Interviewer: The target is the Holliday junction resolvase RecU from Staphylococcaceae: MAVRNVNTSNRGKWLEDAITACNRMYSLKGVAQIDKIATPMKPKSRSGQVIGAKYTEKSTVDFVGTLKGGRSIAFDTKQCKAPRMPLTNIKQHQIDYLTKVHELGGEAFLLILFTTENELYKLDISQLNVLGKELTRQSIPLQWFRDNLEPIRSGNGVIYDYLEGLVD

The starting binder is a nanobody, numbered sequentially along its chain: QVQLQESGGGLVQAGGSLRLSCAASGSIHGFILIGWYRQAPGKEREFVAGINGDGRTKYADSVKGRFTISRDNDTVYLQMNSLKPEDTAVYYCAAVEYPRGGGGRDELYWGQGTQVTVSS

Structure prediction before any mutation:
């Protein structure tokens, strides 16, 4: 199956782009080294010639890195147009990976942008696992985020200061 | 290699307006976010405003409602209204490009900066 062009890959990606910029600022400031993990691709061929590539599914998460002091960090980014985050949008292998990082003493979470309301939240994997056991629904409403978490703001030289409280 | 050139800085009285421009040279294809940062003397460089290829924008809380970022072809503008002395800083245009393979390359490009001074 052919990989779609840049337009398709860029849709709904504001958050990833903004986080990439934040990560470069964090690196320049000596706070963290966090890199985006490339989506694996495999070649598409016709008559023995490579004519394109197609994306395969990642076995990990979008971003991994190291905080000042050596502690590992791993997270995914999600964008929600509706005022709820569907639990089905989080794949089990992502949950398993993040849970393992947390168990090993690392920082593991989701960054969730509610695009209509323009509110960004950090949801730790431990909180997600508790919510998954307690909720009878297939989604977490925006109101839960507002009641239980602080929205991530710009600050300390970055667009979204999502490392606030994790580093000095 | 992309080069960014800012213009439009200057001296203005409080309550006044300025419009900054950032022209990009070279290939702008592959840029996913272009924006403005500022640095006041003795302070860290801080984010001001950004715009992506789809036209979505983000503003720092300190400038929201007063500043407007826009894009026309390869030029990004920052309209600054209701300026305050606290807005005095060197303003930098910045652009984010997708990471290239092989590591080690800086993905955030900076212009040279333009001075904005707001007198009381």
């Amino acid at each position: 199956m052919a990989v779609r062009n840049v337009n398709t890959s860029n849709r709904g990606k504001w958050l990833e782009d903004a986080i990439t910029a934040c990560n470069r600022m964090y690196s320049l400031k000596g706070v963290a080294q966090i890199d985006k993990i490339a989506t694996p691709m495999k070649p598409k061929s016709r008559s023995g010639q490579v004519i394109g590539a197609k994306y395969t599914e990642k076995s990990t998460v979008d971003f991994v890195g190291t905080l000042k002091g050596g502690r590992s960090i791993a997270f995914d980014t999600k964008q929600c147009k509706a005022p709820r985050m569907p639990l089905t949008n989080i794949k089990q292998h992502q949950i398993d990976y993040l849970t393992k990082v947390h168990e090993l003493g690392g920082e593991a979470f989701l960054l969730i942008l509610f695009t209509t309301e323009n509110e960004l939240y950090k949801l730790d994997i431990s909180q997600l696992n508790v919510l998954g056991k307690e909720l009878t629904r297939q989604s977490i409403p925006l109101q839960w985020f507002r009641d239980n978490l602080e929205p991530i703001r710009s600050g300390n030289g970055v667009i979204y200061d999502y490392l606030e409280g994790l580093v000095d | 290699q992309v080069q960014l050139q800012e213009s439009g800085g200057g001296l203005v009285q409080a309550g006044g307006s300025l419009r900054l421009s950032c022209a990009a040279s070279g290939s702008i294809h592959g840029f996913i976010l272009i924006g403005w940062y500022r640095q006041a003397p003795g302070k860290e460089r801080e984010f001001v405003a950004g715009i992506n290829g789809d036209g979505r924008t983000k503003y720092a809380d300190s400038v929201k409602g007063r500043f407007t970022i826009s894009r026309d072809n390869d030029t990004v503008y920052l309209q600054m209204n209701s300026l305050k002395p606290e807005d005095t800083a060197v303003y930098y245009c910045a652009a984010v490009e997708y990471p290239r393979g092989g590591g080690g390359r800086d993905e955030l490009y900076w212009g040279q900066g333009t001075q904005v001074t707001v007198s009381s």

Where do they meet?

Designer: Along a target helix carrying W14, D17, T20, A21, R24 and M25, and a target loop running from I152 to Y160. Strand residues such as K36 and N118 flank the site. Every structure and binding outcome here is computed, with nothing measured. Each candidate is compared with the parent, the best design so far.

Interviewer: Binder L33, in CDR1, packs against target W14 and I159. How does L33R compare?

Designer: Predicted affinity is lower, with no reliable pose. A charged side chain probably sits poorly between those hydrophobic residues.

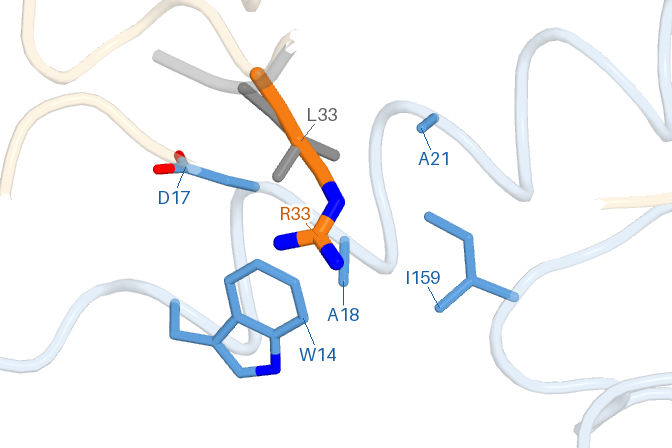
L33R laid onto the parent's pose near target W14 and I159, with the old side chain gray, the new one orange and target residues blue. Here and below, any dashes link polar atoms that lie close in one sampled model; a bond that most other predictions lack is treated as absent in the text.

Interviewer: In CDR3, Y98 grazes target K13 and D17, E107 forms a salt bridge with target R24, and L108 lies against target R24 and M25. Is Y98I+E107Q+L108I tolerated?

Designer: No, predicted affinity drops and the pose is uncertain. Glutamine gives up the charge pairing, which may matter, but these mutations can't be separated.

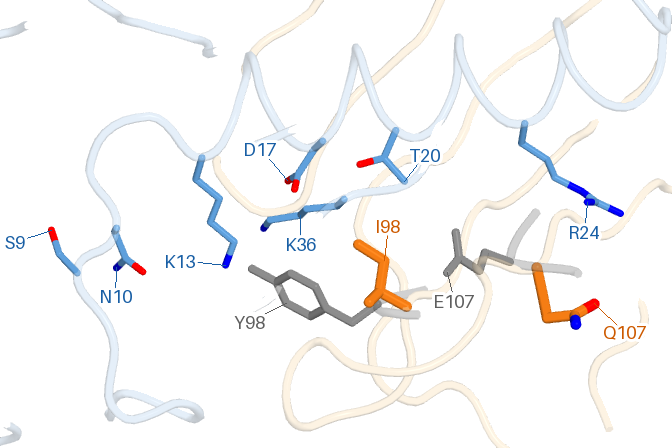
Y98I and E107Q with target K13, D17 and R24.

Interviewer: Suppose only that leucine against target R24 and M25 changes, as L108W. What happens?

Designer: Modelled binding weakens sharply, and no clear pose emerges. Tryptophan is probably too bulky for this spot against the helix.

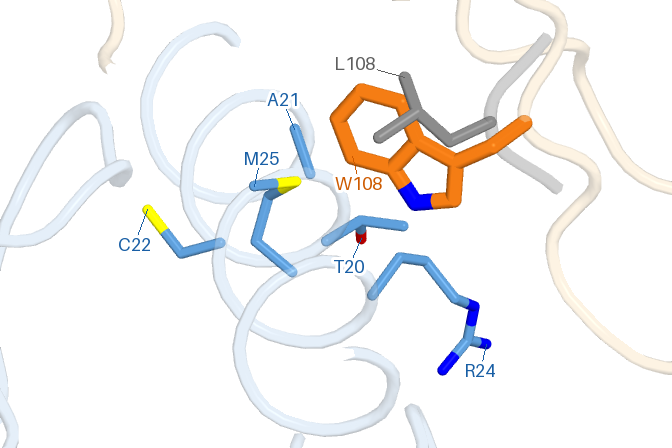
L108W laid onto the parent's pose near target A21, R24 and M25.

Interviewer: Binder P99 has no steady target contact, while E107 pairs with target R24. How does P99Q+E107W compare?

Designer: Expected affinity is lower, without a dependable pose. The salt bridge is again impossible, though losing proline could also loosen CDR3.

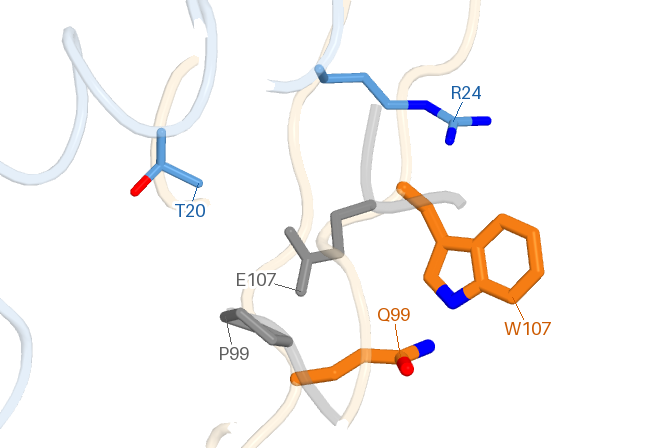
P99Q+E107W with target T20 and R24.

Interviewer: Binder I32 rests on target D17, N52 in CDR2 on target W14, and L108 on target R24 and M25. Is I32T+N52T+L108F tolerated?

Designer: No, the predicted loss is large and the placement unresolved. Another aromatic at 108 may crowd the helix, but either threonine could contribute.

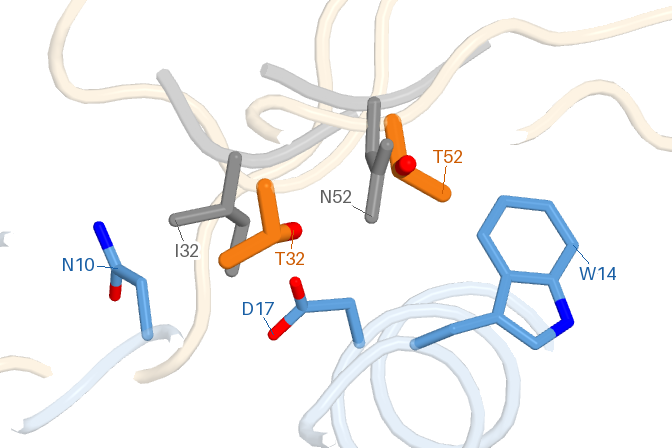
I32T and N52T laid onto the parent's pose near target W14 and D17.

Interviewer: Binder G50, in CDR2, only brushes target W14. Suppose we introduce G50L?

Designer: Predicted binding improves, making this the parent. Leucine packs against target I159, plausibly filling space that glycine leaves empty. Binder F47 gains a backbone hydrogen bond with target G157 and binder L33 reaches target D17, although binder V96 leaves target A21.

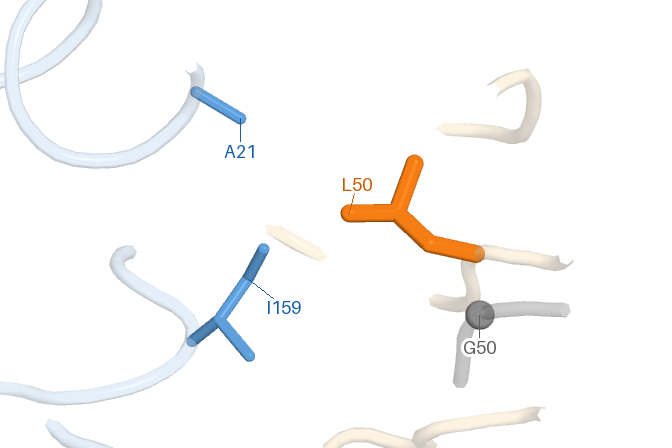
G50L with target A21 and I159.

Interviewer: In CDR3, G103 skims target A38, and L108 now rests on target R24. How does G103F+L108I compare?

Designer: Computed affinity is much lower, with no trustworthy pose. The loop may need glycine's flexibility or small size at 103, but neither mutation is isolated.

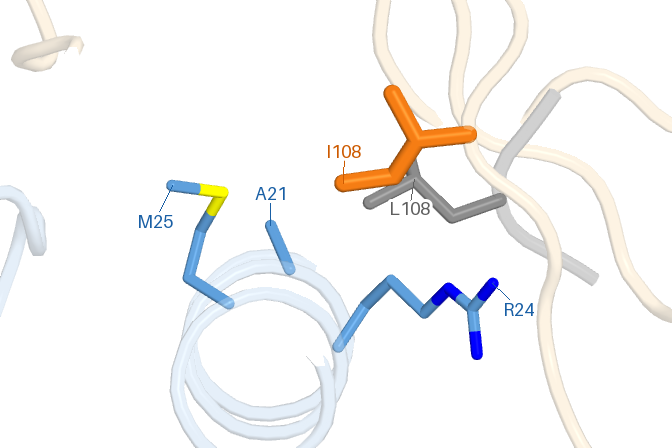
L108I with target A21, R24 and M25.

Interviewer: Binder R56, in CDR2, packs on target W14 and hydrogen-bonds to target N118. Is R56Y tolerated?

Designer: Yes, with predicted affinity about unchanged, so the parent stays. Tyrosine keeps the W14 packing but loses the hydrogen bond, while binder V96 regains target A21. Those changes may cancel.

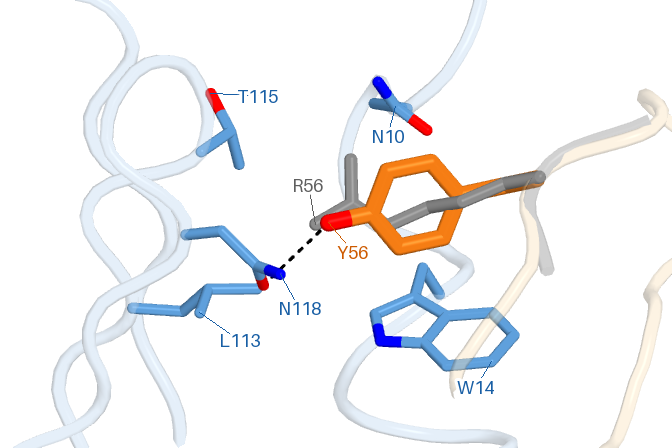
R56Y with target W14, T115 and N118.

Interviewer: Binder R56 has those same contacts, and G102 grazes target T39. Binder D106 packs on target T20, pairs with target K36 and has a backbone-mediated hydrogen bond with target R24, but sits near the like charge of target D17. Suppose we introduce R56Q+G102W+D106N?

Designer: Binding is expected to weaken greatly, and the pose is unclear. Asparagine removes both a repulsion and a salt bridge, and tryptophan may distort the glycine-rich loop. The cause remains open.

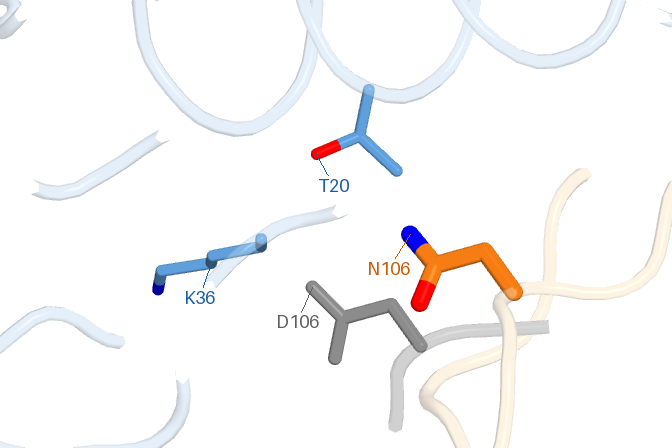
D106N with target T20 and K36.

Interviewer: Binder V96, in CDR3, makes only glancing contact with target T20. How does V96T compare?

Designer: Predicted affinity is lower, with no convincing pose. So faint a contact doesn't explain that. Perhaps a hydroxyl is unwelcome where valine supports the loop's base.

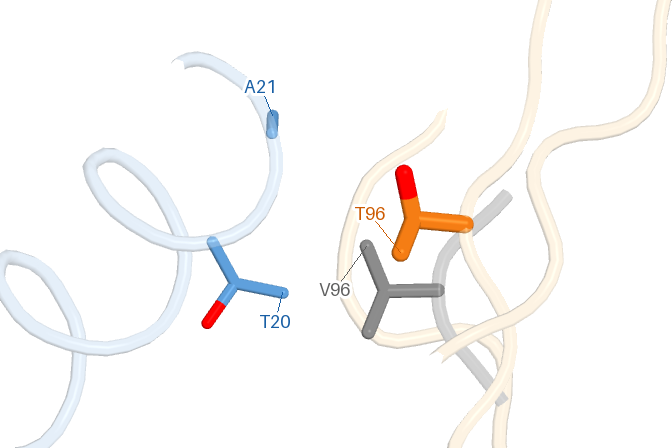
V96T with target T20 and A21.

Interviewer: Binder K58, in CDR2, lies against target W14, I159 and Y160. D106 still sits by target D17, T20, R24 and K36, and L108 on target R24. Is K58R+D106V+L108I tolerated?

Designer: Yes, predicted affinity even improves, and all three carry forward. The pose shifts. Arginine keeps lysine's packing and adds a hydrogen bond to the backbone of target I159. Valine keeps target T20, shedding aspartate's polar contacts and its repulsion. Isoleucine touches target R24 and M25. Binder E107 regains its salt bridge with target R24, while binder L33 leaves target D17.

No single mutation can take the credit, but L108I, present in two losing candidates, is evidently acceptable in this setting.

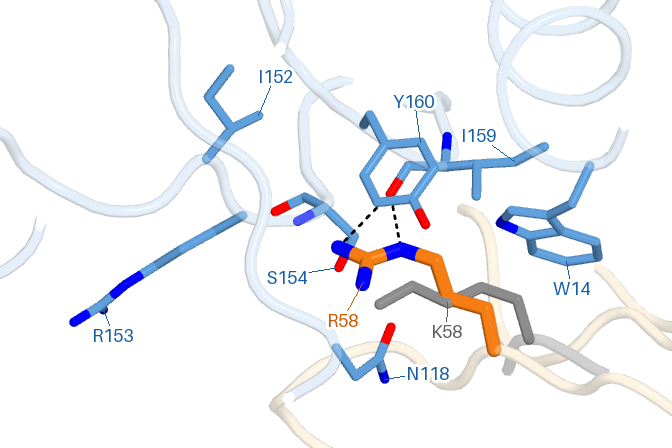
K58R with target W14, I159 and Y160.

Interviewer: Binder R56 now packs on target W14 and hydrogen-bonds to the backbone of target T115. Suppose we introduce R56H?

Designer: Predicted binding hardly changes, and the parent stays. Histidine packs on W14 and hydrogen-bonds to it, perhaps offsetting the lost bond to T115. Binder F47 also slips off target V158.

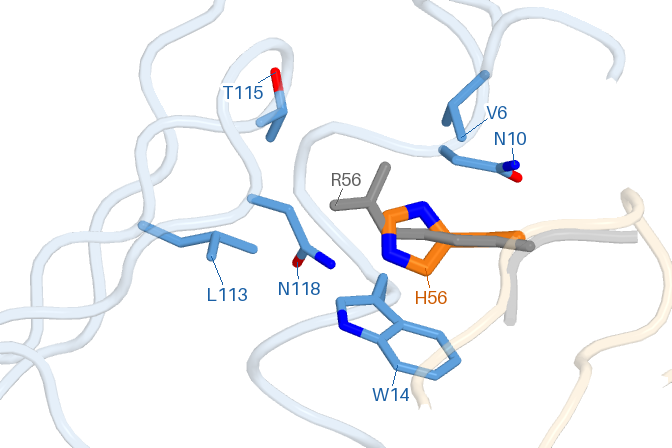
R56H with target W14, T115 and N118.

Interviewer: From that same arginine, touching target W14 and T115, how does R56Y compare in this parent?

Designer: Modelled affinity is higher, so it becomes the parent. Tyrosine packs against target W14, T115 and N118 and keeps a hydrogen bond to the T115 backbone. Binder T57 gains a backbone hydrogen bond to target N118, though binder F47 loses target V158. This mutation was neutral earlier, so the shifted pose probably lets the ring fit more fully.

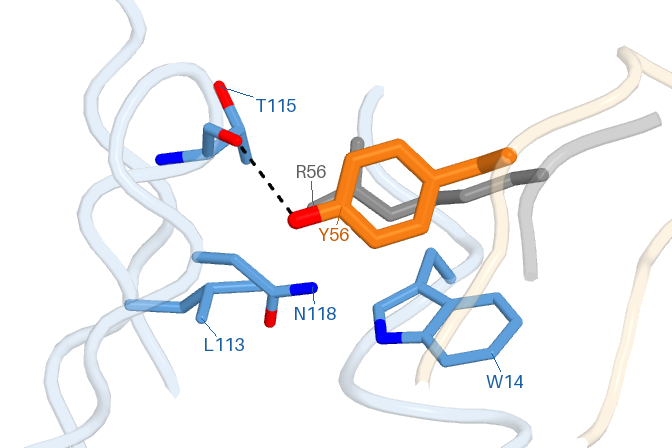
R56Y with target W14, L113, T115 and N118.

Interviewer: Binder Y98 now hydrogen-bonds to target D17. Is Y98K tolerated?

Designer: No, predicted affinity falls steeply. Lysine might seem a natural partner for aspartate, yet it finds no steady contact. Binder Y56 also loses its packing on target T115, and binder T57 its bond to target N118. The rigid ring may help position the binder in a way that a flexible chain cannot.

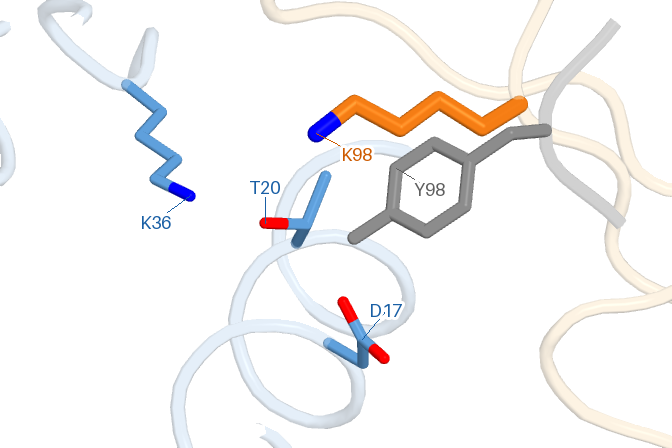
Y98K with target D17, T20 and K36.

Interviewer: Binder I32 rests on target D17. Binder R58 packs on target W14, I159 and Y160, and hydrogen-bonds to target N118 and the backbones of I152 and I159. Suppose we introduce I32S+R58L?

Designer: Computed binding weakens greatly, with no settled pose. Leucine's side chain cannot make those hydrogen bonds, and serine offers less packing surface. Either could be responsible.

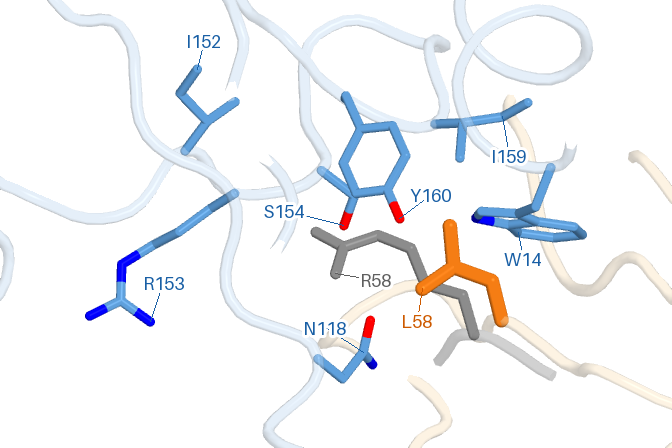
R58L with target W14, N118, I152, I159 and Y160.

Interviewer: Binder N52 sits against target W14. How does N52Y compare?

Designer: Expected affinity is far lower, and the binder has no reliable placement. There is probably too little room beside W14 for a ring at this position.

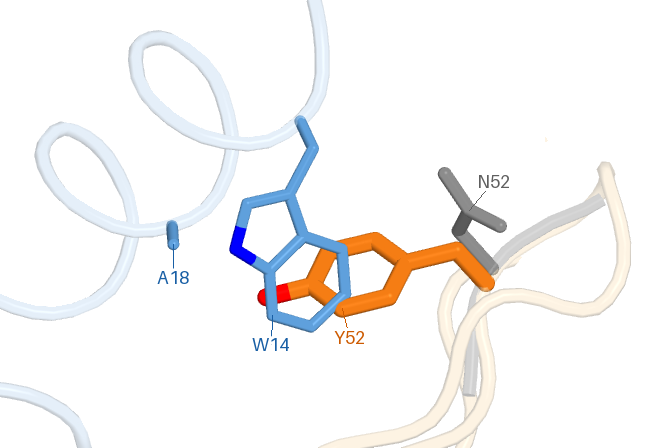
N52Y laid onto the parent's pose near target W14 and A18.

Interviewer: Binder L50 touches target I159, and R58 has that network of packing and hydrogen bonds around the target loop. Is L50W+R58I tolerated?

Designer: No, the predicted loss is large. Tryptophan still touches target I159, and isoleucine still packs on target W14, I159 and Y160, but arginine's hydrogen bonds vanish. Binder Y56 loses target T115 and binder T57 its bond to target N118, while binder Y37 gains one to the backbone of target G157. Packing alone seems insufficient at 58, though tryptophan's bulk could also disturb the fit.

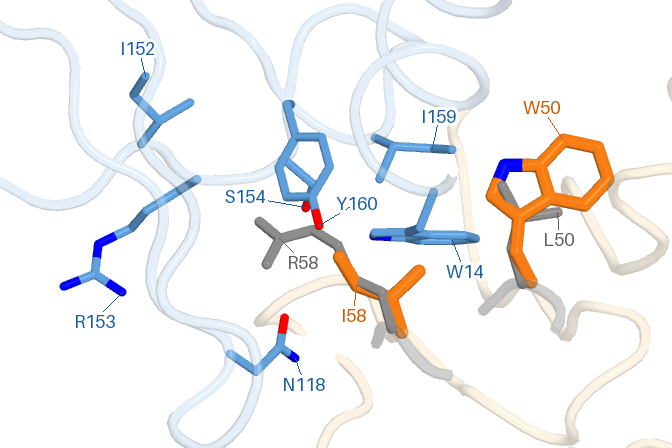
L50W+R58I with target W14, N118, I159 and Y160.

Interviewer: Binder L50 rests on target I159, and G104, in CDR3, grazes target T20 and K36. Suppose we introduce L50G+G104T?

Designer: Predicted binding improves, and both carry forward. Threonine hydrogen-bonds to the backbone of target K36 and packs on target A38. Glycine gives up I159 and just brushes target W14, while binder L33 gains target A18 and binder R58 bonds to target S154. The new CDR3 contacts are a plausible reason, but the mutations aren't isolated. Leucine at 50 helped earlier, yet appears dispensable in this combination.

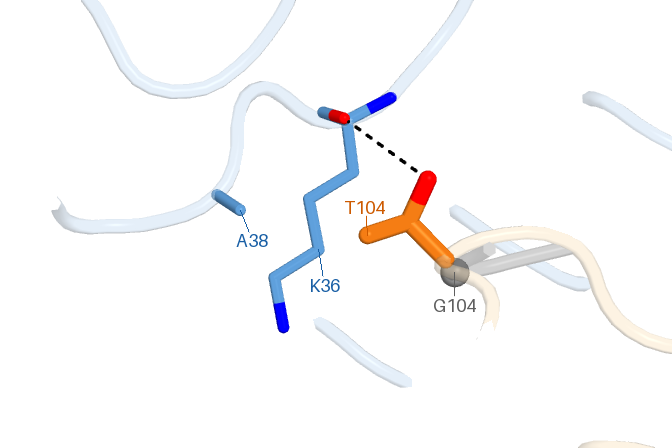
G104T with target K36 and A38.

Interviewer: Which design comes out best overall?

Designer: That one, which is the start plus R56Y+K58R+G104T+D106V+L108I. Its interface is confidently modelled, and its predicted binding is far better than the start's.

Its sequence is: QVQLQESGGGLVQAGGSLRLSCAASGSIHGFILIGWYRQAPGKEREFVAGINGDGYTRYADSVKGRFTISRDNDTVYLQMNSLKPEDTAVYYCAAVEYPRGGGTRVEIYWGQGTQVTVSS

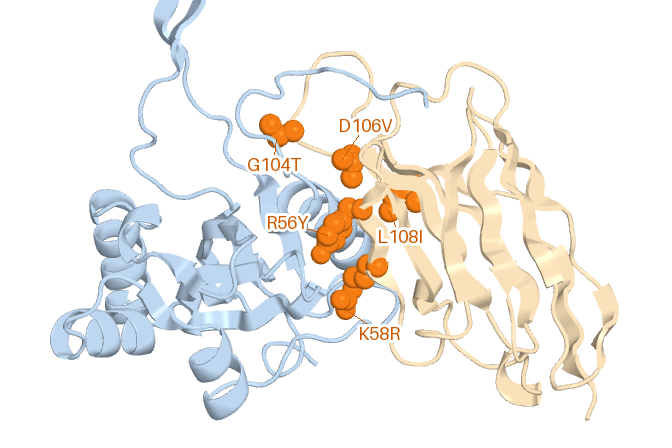
The whole final complex, with the target pale blue, the binder pale orange and side chains that differ from the start as orange spheres.

Interviewer: What does this target want from a binder?

Designer: The predictions favor surrounding target W14 with a hydrophobic residue at binder 33, a compact one at 52, tyrosine at 56 when the pose suits it, and arginine at 58. That arginine combines packing with hydrogen bonds to target N118 and the loop, while binder F47 covers target I159.

Along the helix, they favor aliphatic side chains at binder 32, 96, 106 and 108, tyrosine at 98, and glutamate at 107 opposite target R24. At the edges, the best design has threonine at 104 and salt bridges from binder E44, D61 and R105 to target K29, R153 and D35, respectively.

They disfavor positive charge at binder 33 or 98, threonine at 96, and large rings at 52 or 108. Purely hydrophobic replacements at 58, losing the charge at 107 and aromatics at 102 or 103 also look risky, though those appear only alongside other mutations.